Interviewer: The target is a type II toxin-antitoxin system PemK/MazF family toxin from Photobacterium phosphoreum.

Its sequence: MVSKFDVVLVNLDPSVGKECQKTRPCVVVSPTDLNNKLGTVQIAPLMSAKRGWVFRPVVQNKVESEVAIDQIRAINKTRIIRNLGHLSAEDAEKVQVVLEAFYAR

The starting nanobody, numbered sequentially: QVKLQQSGGGLVQPGGSLRLSCAASESVSNIFAWGWYRQAPGNQRELVATIFTRGKTLYADSVKGRFTISRDNAKNTVYLQMNNLEPGDTAVYYCNLVVRLRGGRLREYWGQGTQVTVSS

Modelled complex:
Amino acid sequence: MVSKFDVVLVNLDPSVGKECQKTRPCVVVSPTDLNNKLGTVQIAPLMSAKRGWVFRPVVQNKVESEVAIDQIRAINKTRIIRNLGHLSAEDAEKVQVVLEAFYAR
Amino acid sequence: QVKLQQSGGGLVQPGGSLRLSCAASESVSNIFAWGWYRQAPGNQRELVATIFTRGKTLYADSVKGRFTISRDNAKNTVYLQMNNLEPGDTAVYYCNLVVRLRGGRLREYWGQGTQVTVSS
């Protein structure tokens, strides 16, 4: 139903601090098999304002956007408003490279 | 304290090539990422090319296929081979090294900058 590297529109409830808020597109980063079994998925927000940090890969989502790996969170699937599509194979690989580096020992 | 010494750069005609070097003052373990940013006057700094701990590389779309990043561990040096240069590649190029410290902290180091000018 929700696959890894799908782009989904998510209702991000108000949160404490500098976390991303409001409705915005996000990249699904949790494994597809796990997404199908659990009530939650893990997502990284898409940011149109680019910071240029090595841990935020740049992808195409209508416009050039950064995937905020540093803001990954688990959300209940009910927060997903609609599926907007899927990253290209090239952009998915960019996200995967950074995910692996970011969480490596 | 690690210091990064950049070399290379200069003036070149469109279609030409340059090789940038960035040498670390000492052997560096626990590298997260090592690469280059560039900044043209009046623009934000943009990430150009990165090599990560396990050797995987990423490139900005604008340079993919033309630029190649590589690392020589014995010399503590990373290189950026820039081929088929275009006027849009004109910028100051900054070497950036990000290391992992104990406790999961990241620390970054910057080179001094190297001017690359592509003009006919």

Designer: The structures and binding effects, however plausible, are computed predictions rather than measurements.

Interviewer: What happens in the first trial, with the binder changes p.Phe32Val, p.Thr50Glu, p.Asn96Met and p.Arg100Phe?

Designer: Predicted affinity is far lower. Originally, binder Phe32 rests against target Val54, Ala101 and Phe102, while binder Arg100 hydrogen-bonds to the target backbone at Ala101 and Ala104. The variant cannot be placed reliably, so contacts cannot identify the culprit.

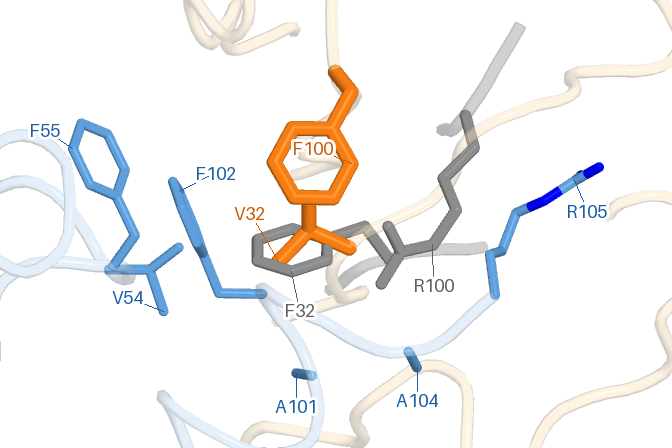
Changes p.Phe32Val and p.Arg100Phe near target Val54, Ala101, Phe102 and Ala104, with old side chains gray, new ones orange and target residues blue. Throughout, dashed lines are the polar contacts of just the one model drawn; the text counts only contacts that most of the models share.

Interviewer: Back on the starting design, what about p.Phe32Ala, p.Thr50Asn and p.Phe52Tyr?

Designer: Predicted affinity is about the same. Binder Ala32 gives up most of the ring's packing, and position 50 still only grazes target Val54. Binder Tyr52 adds a hydrogen bond to the backbone of target Val54 and packing against target Val54 and Val98. Gains and losses may cancel, and the starting design stays.

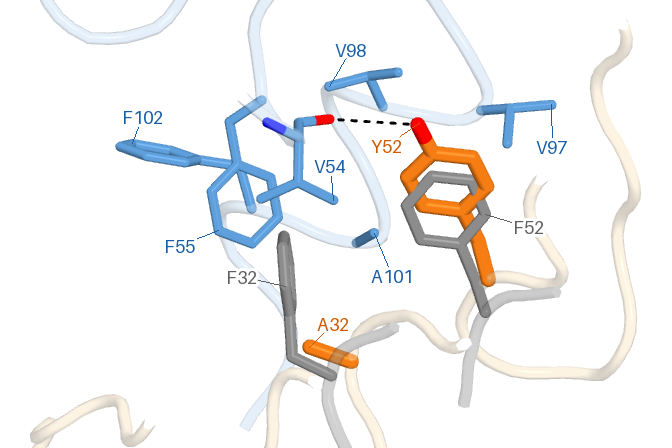
Changes p.Phe52Tyr and p.Phe32Ala beside target Val54, Val97, Val98 and Ala101.

Interviewer: And p.Thr53Arg alone?

Designer: It is expected to help. The threonine has no stable contact, whereas the longer arginine reaches the backbone of target Arg105 and donates a hydrogen bond, which probably explains the gain. This becomes the best design so far.

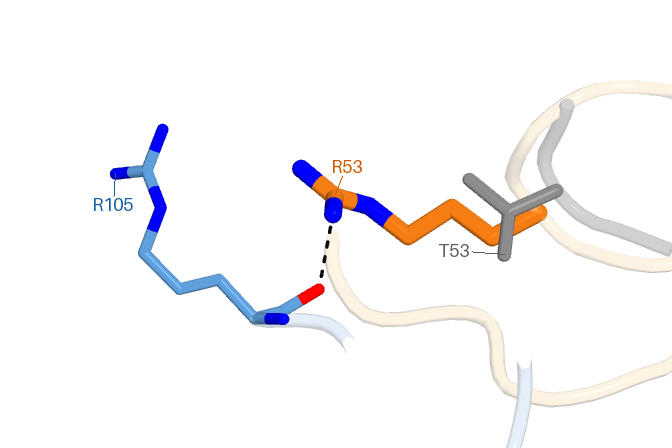
Change p.Thr53Arg with target Arg105.

Interviewer: What follows from p.Phe32Ile, p.Arg53Leu, p.Leu58Ile and p.Arg100Leu?

Designer: That is a far poorer predicted binder. Leucine side chains cannot reproduce the hydrogen bonds from binder Arg53 and Arg100, and the isoleucines may disturb existing packing. With no dependable model of the complex, those explanations remain tentative.

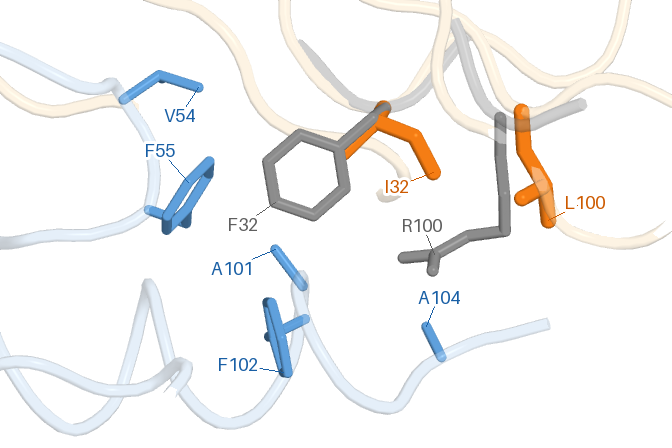
Changes p.Phe32Ile and p.Arg100Leu, overlaid on the earlier design's pose, near target Val54, Phe55 and Phe102.

Interviewer: How does p.Arg100Ser fare by itself?

Designer: It is inferior by the score. Binder Arg100 hydrogen-bonds to the backbone of target Phe102, while serine makes no lasting contact. It is probably too short to reach.

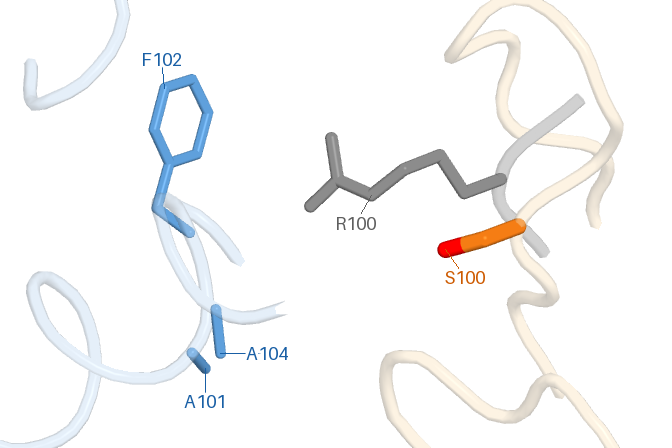
Change p.Arg100Ser near target Ala101, Phe102 and Ala104.

Interviewer: What does p.Phe32Tyr do?

Designer: It is expected to hurt. Tyrosine gains hydrogen bonds to the target backbone at Ala101 and Phe102 but loses phenylalanine's packing against target Val54. Binder Leu58 also loses touch with target Val97. Accommodating the hydroxyl may cost more in nonpolar fit than the bonds repay.

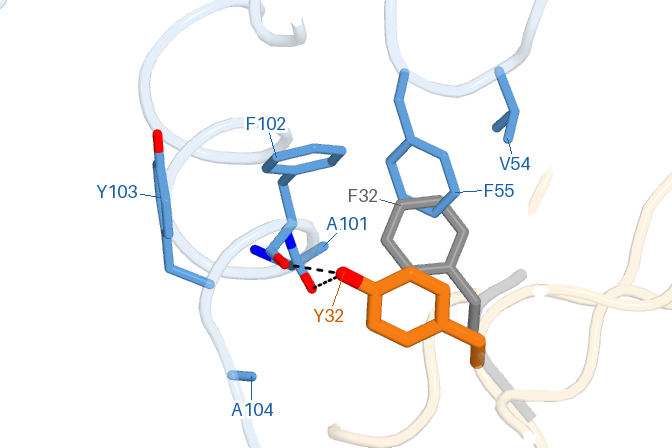
Change p.Phe32Tyr among target Val54, Phe55, Ala101 and Phe102.

Interviewer: What about p.Val98Thr, p.Arg100Met, p.Leu106Phe and p.Glu108Leu, all in CDR3?

Designer: Predicted affinity is much higher, and all four are carried forward. Binder Thr98 settles against target Val54 and Phe55, where valine only skimmed Val54. Binder Met100 trades a hydrogen bond for packing against target Phe55 and Phe102. Binder Phe106 keeps leucine's contact with target Phe55 and adds Trp53, which binder Leu108 now brushes. Better coverage of this aromatic patch probably helps, though no single change can take the credit.

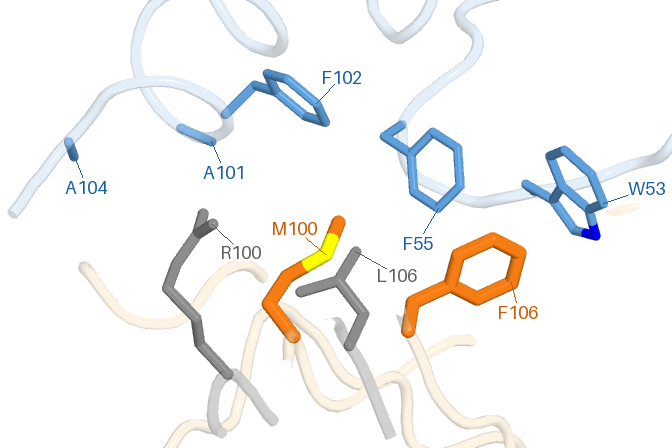
Changes p.Arg100Met and p.Leu106Phe with target Trp53, Phe55 and Phe102.

Interviewer: On that design, how do p.Trp34Tyr, p.Phe52Tyr and p.Gly104Asn do?

Designer: They give a better predicted binder, now the best design so far. Binder Tyr52 retains contact with target Val97 and Ala101, adds Val54 and Val98, and hydrogen-bonds to the Val54 backbone. A ring tipped with a hydroxyl seems suited to this nonpolar surface with a backbone partner nearby. Binder Asn104 newly meets target Phe102, while position 34 stays out of steady contact. Their separate contributions are unknown.

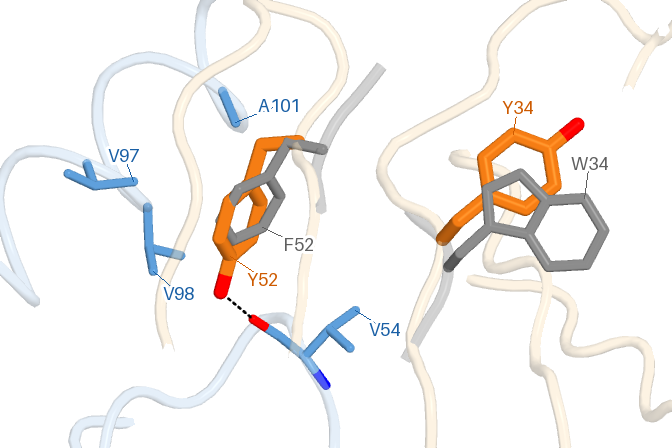
Changes p.Phe52Tyr and p.Trp34Tyr with target Val54, Val97, Val98 and Ala101.

Interviewer: And p.Phe32Asp, p.Arg54Pro, p.Lys56His and p.Asn104Ile?

Designer: Together they are expected to hurt badly. Binder Asp32 forms a salt bridge with target Arg105 but abandons the ring's hydrophobic contacts. Binder His56 replaces a salt bridge to target Glu100 with a hydrogen bond, binder Pro54 shifts to target Ala101, and binder Ile104 loses contact. Binder Arg53 also sheds hydrogen bonds. The new charge pair apparently cannot offset all this.

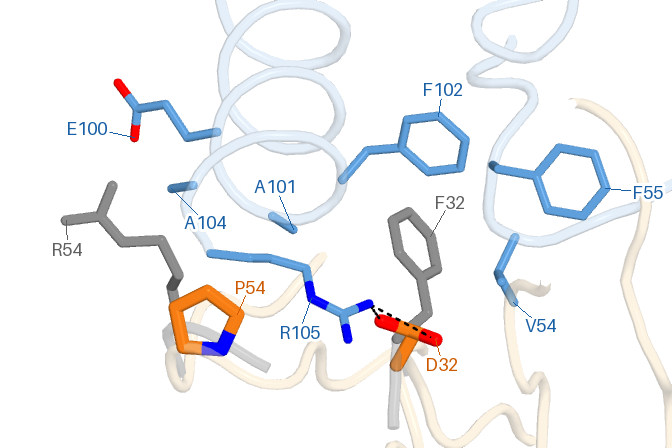
Changes p.Phe32Asp and p.Arg54Pro near target Val54, Glu100, Ala101 and Arg105.

Interviewer: What comes of p.Val28Pro, p.Lys56Ala, p.Arg102Pro and p.Arg107Tyr?

Designer: The variant is roughly level by the score and is not kept. Binder Ala56 still touches target Val97 but loses the salt bridge to target Glu100, suggesting that bridge is dispensable. The other positions have no steady contact before or after.

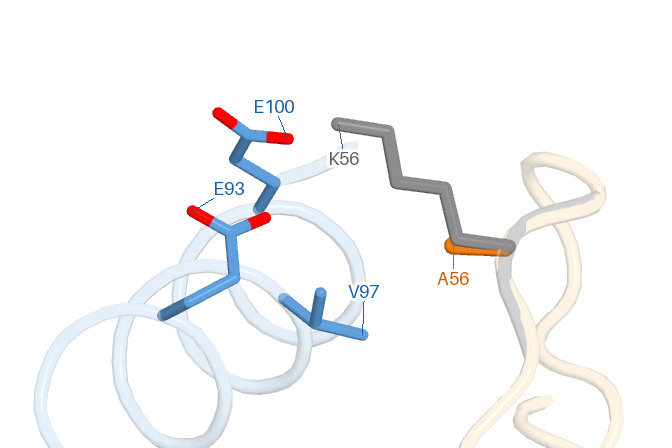
Change p.Lys56Ala beside target Glu93, Val97 and Glu100.

Interviewer: What about p.Lys56Arg alone?

Designer: Predicted affinity is essentially unchanged, so lysine stays. Arginine pairs with target Glu93 as well as Glu100 and keeps the contact with Val97. Surface salt bridges compete with water, which may be why another adds so little.

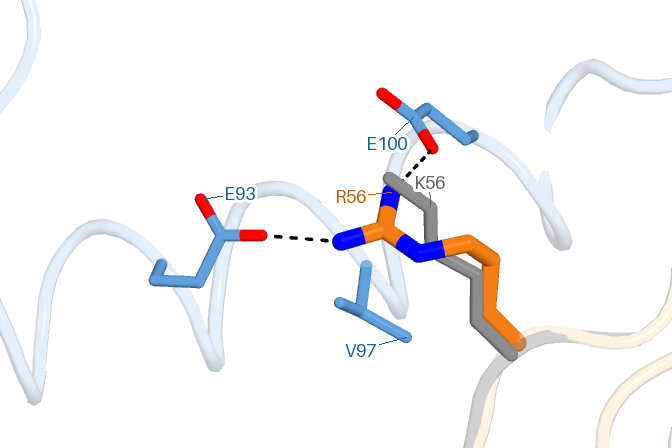
Change p.Lys56Arg beside target Glu93, Val97 and Glu100.

Interviewer: How does the trial of p.Lys56Thr, p.Met100Gln, p.Arg107Tyr and p.Leu108Glu turn out?

Designer: Predicted affinity is lower. Binder Thr56 loses the salt bridge and most contact with target Val97, and binder Gln100 only grazes target Phe102. Binder position 107 remains uninvolved, and 108 still brushes target Trp53. Since the bridge appears dispensable, thinner packing is a likelier cause, along with contacts lost by binder Arg53.

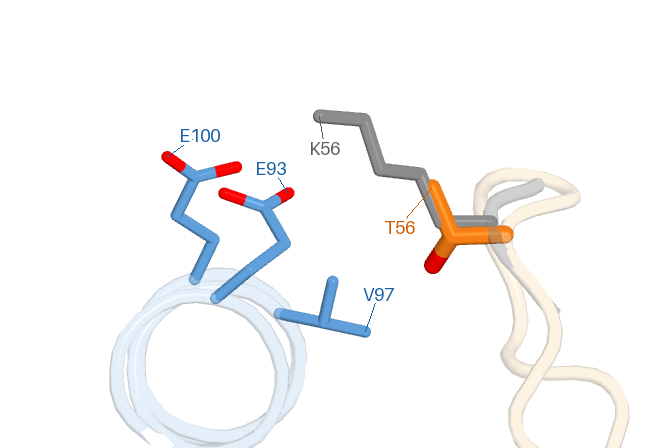
Change p.Lys56Thr beside target Glu93, Val97 and Glu100.

Interviewer: And p.Tyr52Asn, p.Lys56Phe and p.Leu108Met?

Designer: That design is far inferior by the score, and its position on the target is uncertain. Asparagine is probably too small and polar to span target Val54, Val97, Val98 and Ala101 as binder Tyr52 does, but this trial does not isolate it.

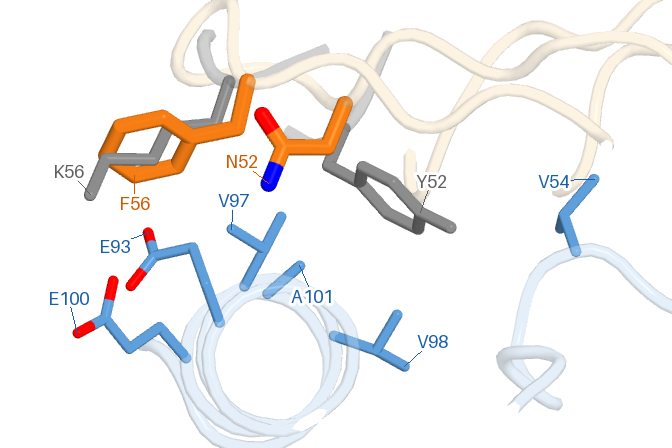
Changes p.Tyr52Asn and p.Lys56Phe near target Val54, Val97, Val98 and Glu100.

Interviewer: What happens with p.Arg53Tyr, p.Phe106Arg and p.Leu108Phe?

Designer: The result is a much poorer predicted binder. Binder Arg53 hydrogen-bonds to the target backbone at Ala101, Phe102 and Ala104, whereas tyrosine finds no stable contact. Arginine suits the exposed carbonyls at a helix end, so its removal plausibly matters. Binder Arg106 keeps target Phe55 but loses Phe102, and binder Phe108 gains contact with target Phe55.

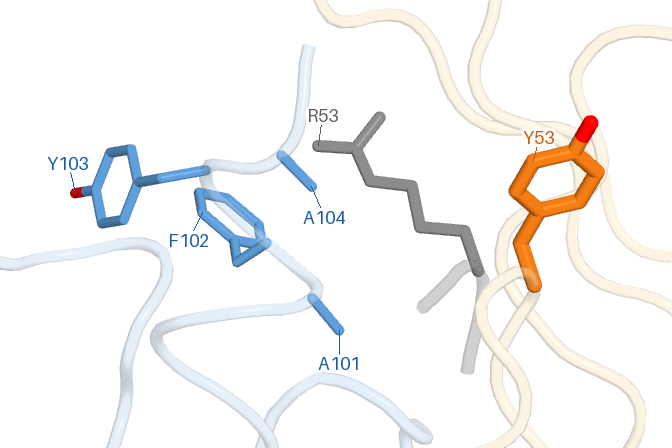
Change p.Arg53Tyr near target Ala101, Phe102 and Ala104.

Interviewer: How about p.Arg54Leu?

Designer: It is expected neither to help nor to hurt, and is not adopted. Leucine lies against target Glu100 and Ala104 just as arginine does, suggesting that positive charge is unnecessary here.

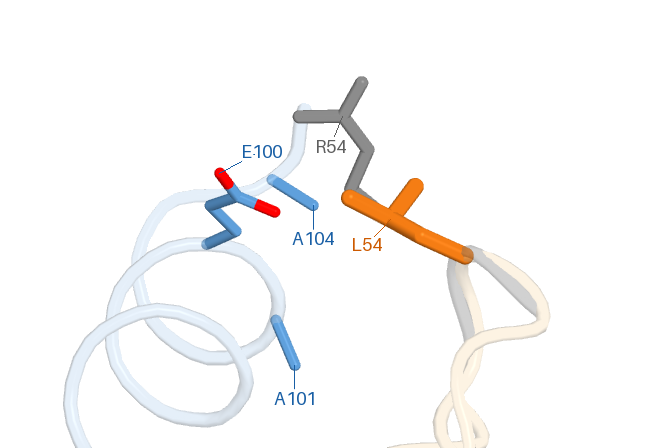
Change p.Arg54Leu with target Glu100, Ala101 and Ala104.

Interviewer: What of p.Phe32Met, p.Arg54Glu, p.Leu58Ile and p.Phe106Ser?

Designer: Predicted affinity is much lower. Binder Met32 and Ile58 keep their predecessors' partners, but binder Ser106 loses target Phe55 and Phe102. Binder Glu54 also disengages, perhaps repelled by target Glu100, and binder Arg53 loses hydrogen bonds. Any of these could contribute.

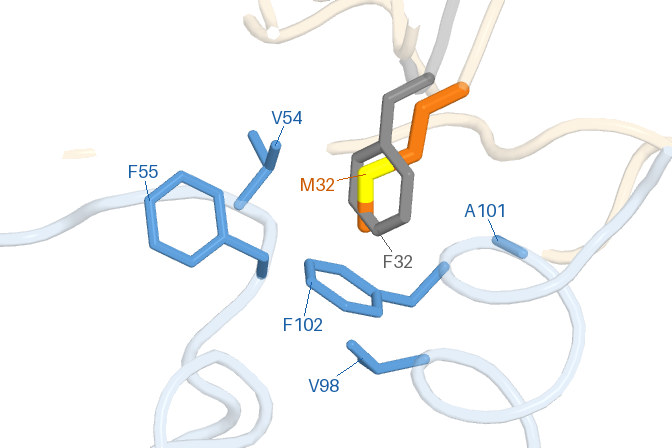
Change p.Phe32Met among target Val54, Phe55, Ala101 and Phe102.

Interviewer: And p.Ala33Ile, p.Tyr52Phe, p.Arg53Pro and p.Leu58Met?

Designer: They are expected to hurt greatly. Binder Phe52 and Pro53 lack the groups that hydrogen-bond to the target backbone, and binder Met58 loses target Val97. Binder Ile33 still meets target Val54, but its bulk may displace neighbouring binder Phe32, which loses much of its packing.

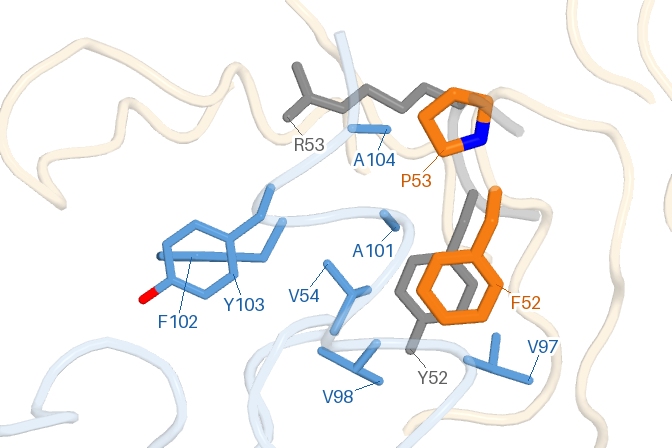
Changes p.Tyr52Phe and p.Arg53Pro near target Val54, Val97, Ala101 and Ala104.

Interviewer: Which design is best overall?

Designer: The one from the eighth trial, a far better predicted binder than the start. It carries p.Trp34Tyr, p.Phe52Tyr, p.Thr53Arg, p.Val98Thr, p.Arg100Met, p.Gly104Asn, p.Leu106Phe and p.Glu108Leu.

Its sequence: QVKLQQSGGGLVQPGGSLRLSCAASESVSNIFAYGWYRQAPGNQRELVATIYRRGKTLYADSVKGRFTISRDNAKNTVYLQMNNLEPGDTAVYYCNLTVMLRGNRFRLYWGQGTQVTVSS

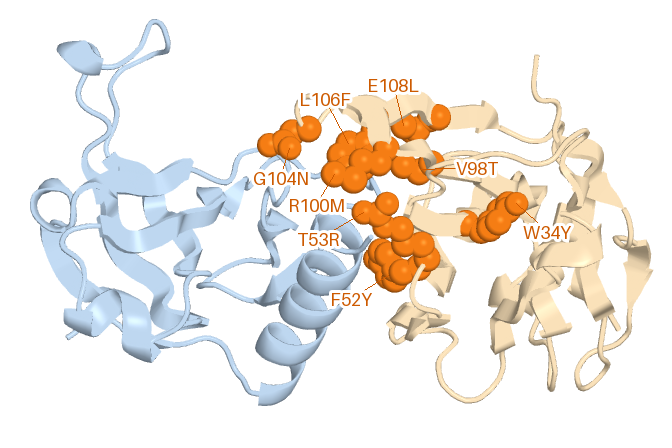
The final complex, with the target pale blue, the binder pale orange and side chains that differ from the start as orange spheres.

Interviewer: What does this target want from a binder?

Designer: The predictions favor covering the nonpolar surface formed by the target's loop residues Val54 and Phe55 and helix residues Val97, Val98, Ala101 and Phe102. On the binder, that means phenylalanine at 32 and tyrosine at 52, supported by Leu58 and the jointly introduced Thr98, Met100 and Phe106. They also favor a long hydrogen-bond donor, binder Arg53, reaching the backbone where the target helix ends.

Binder positions 54 and 56 are more tolerant, and an extra salt bridge from 56 brings no clear predicted gain. The predictions argue against tyrosine at binder position 32 and serine at 100. Less certainly, because the changes come in groups, they discourage acidic residues at 32 or 54, replacing Arg53, and removing the rings at 52 or 106.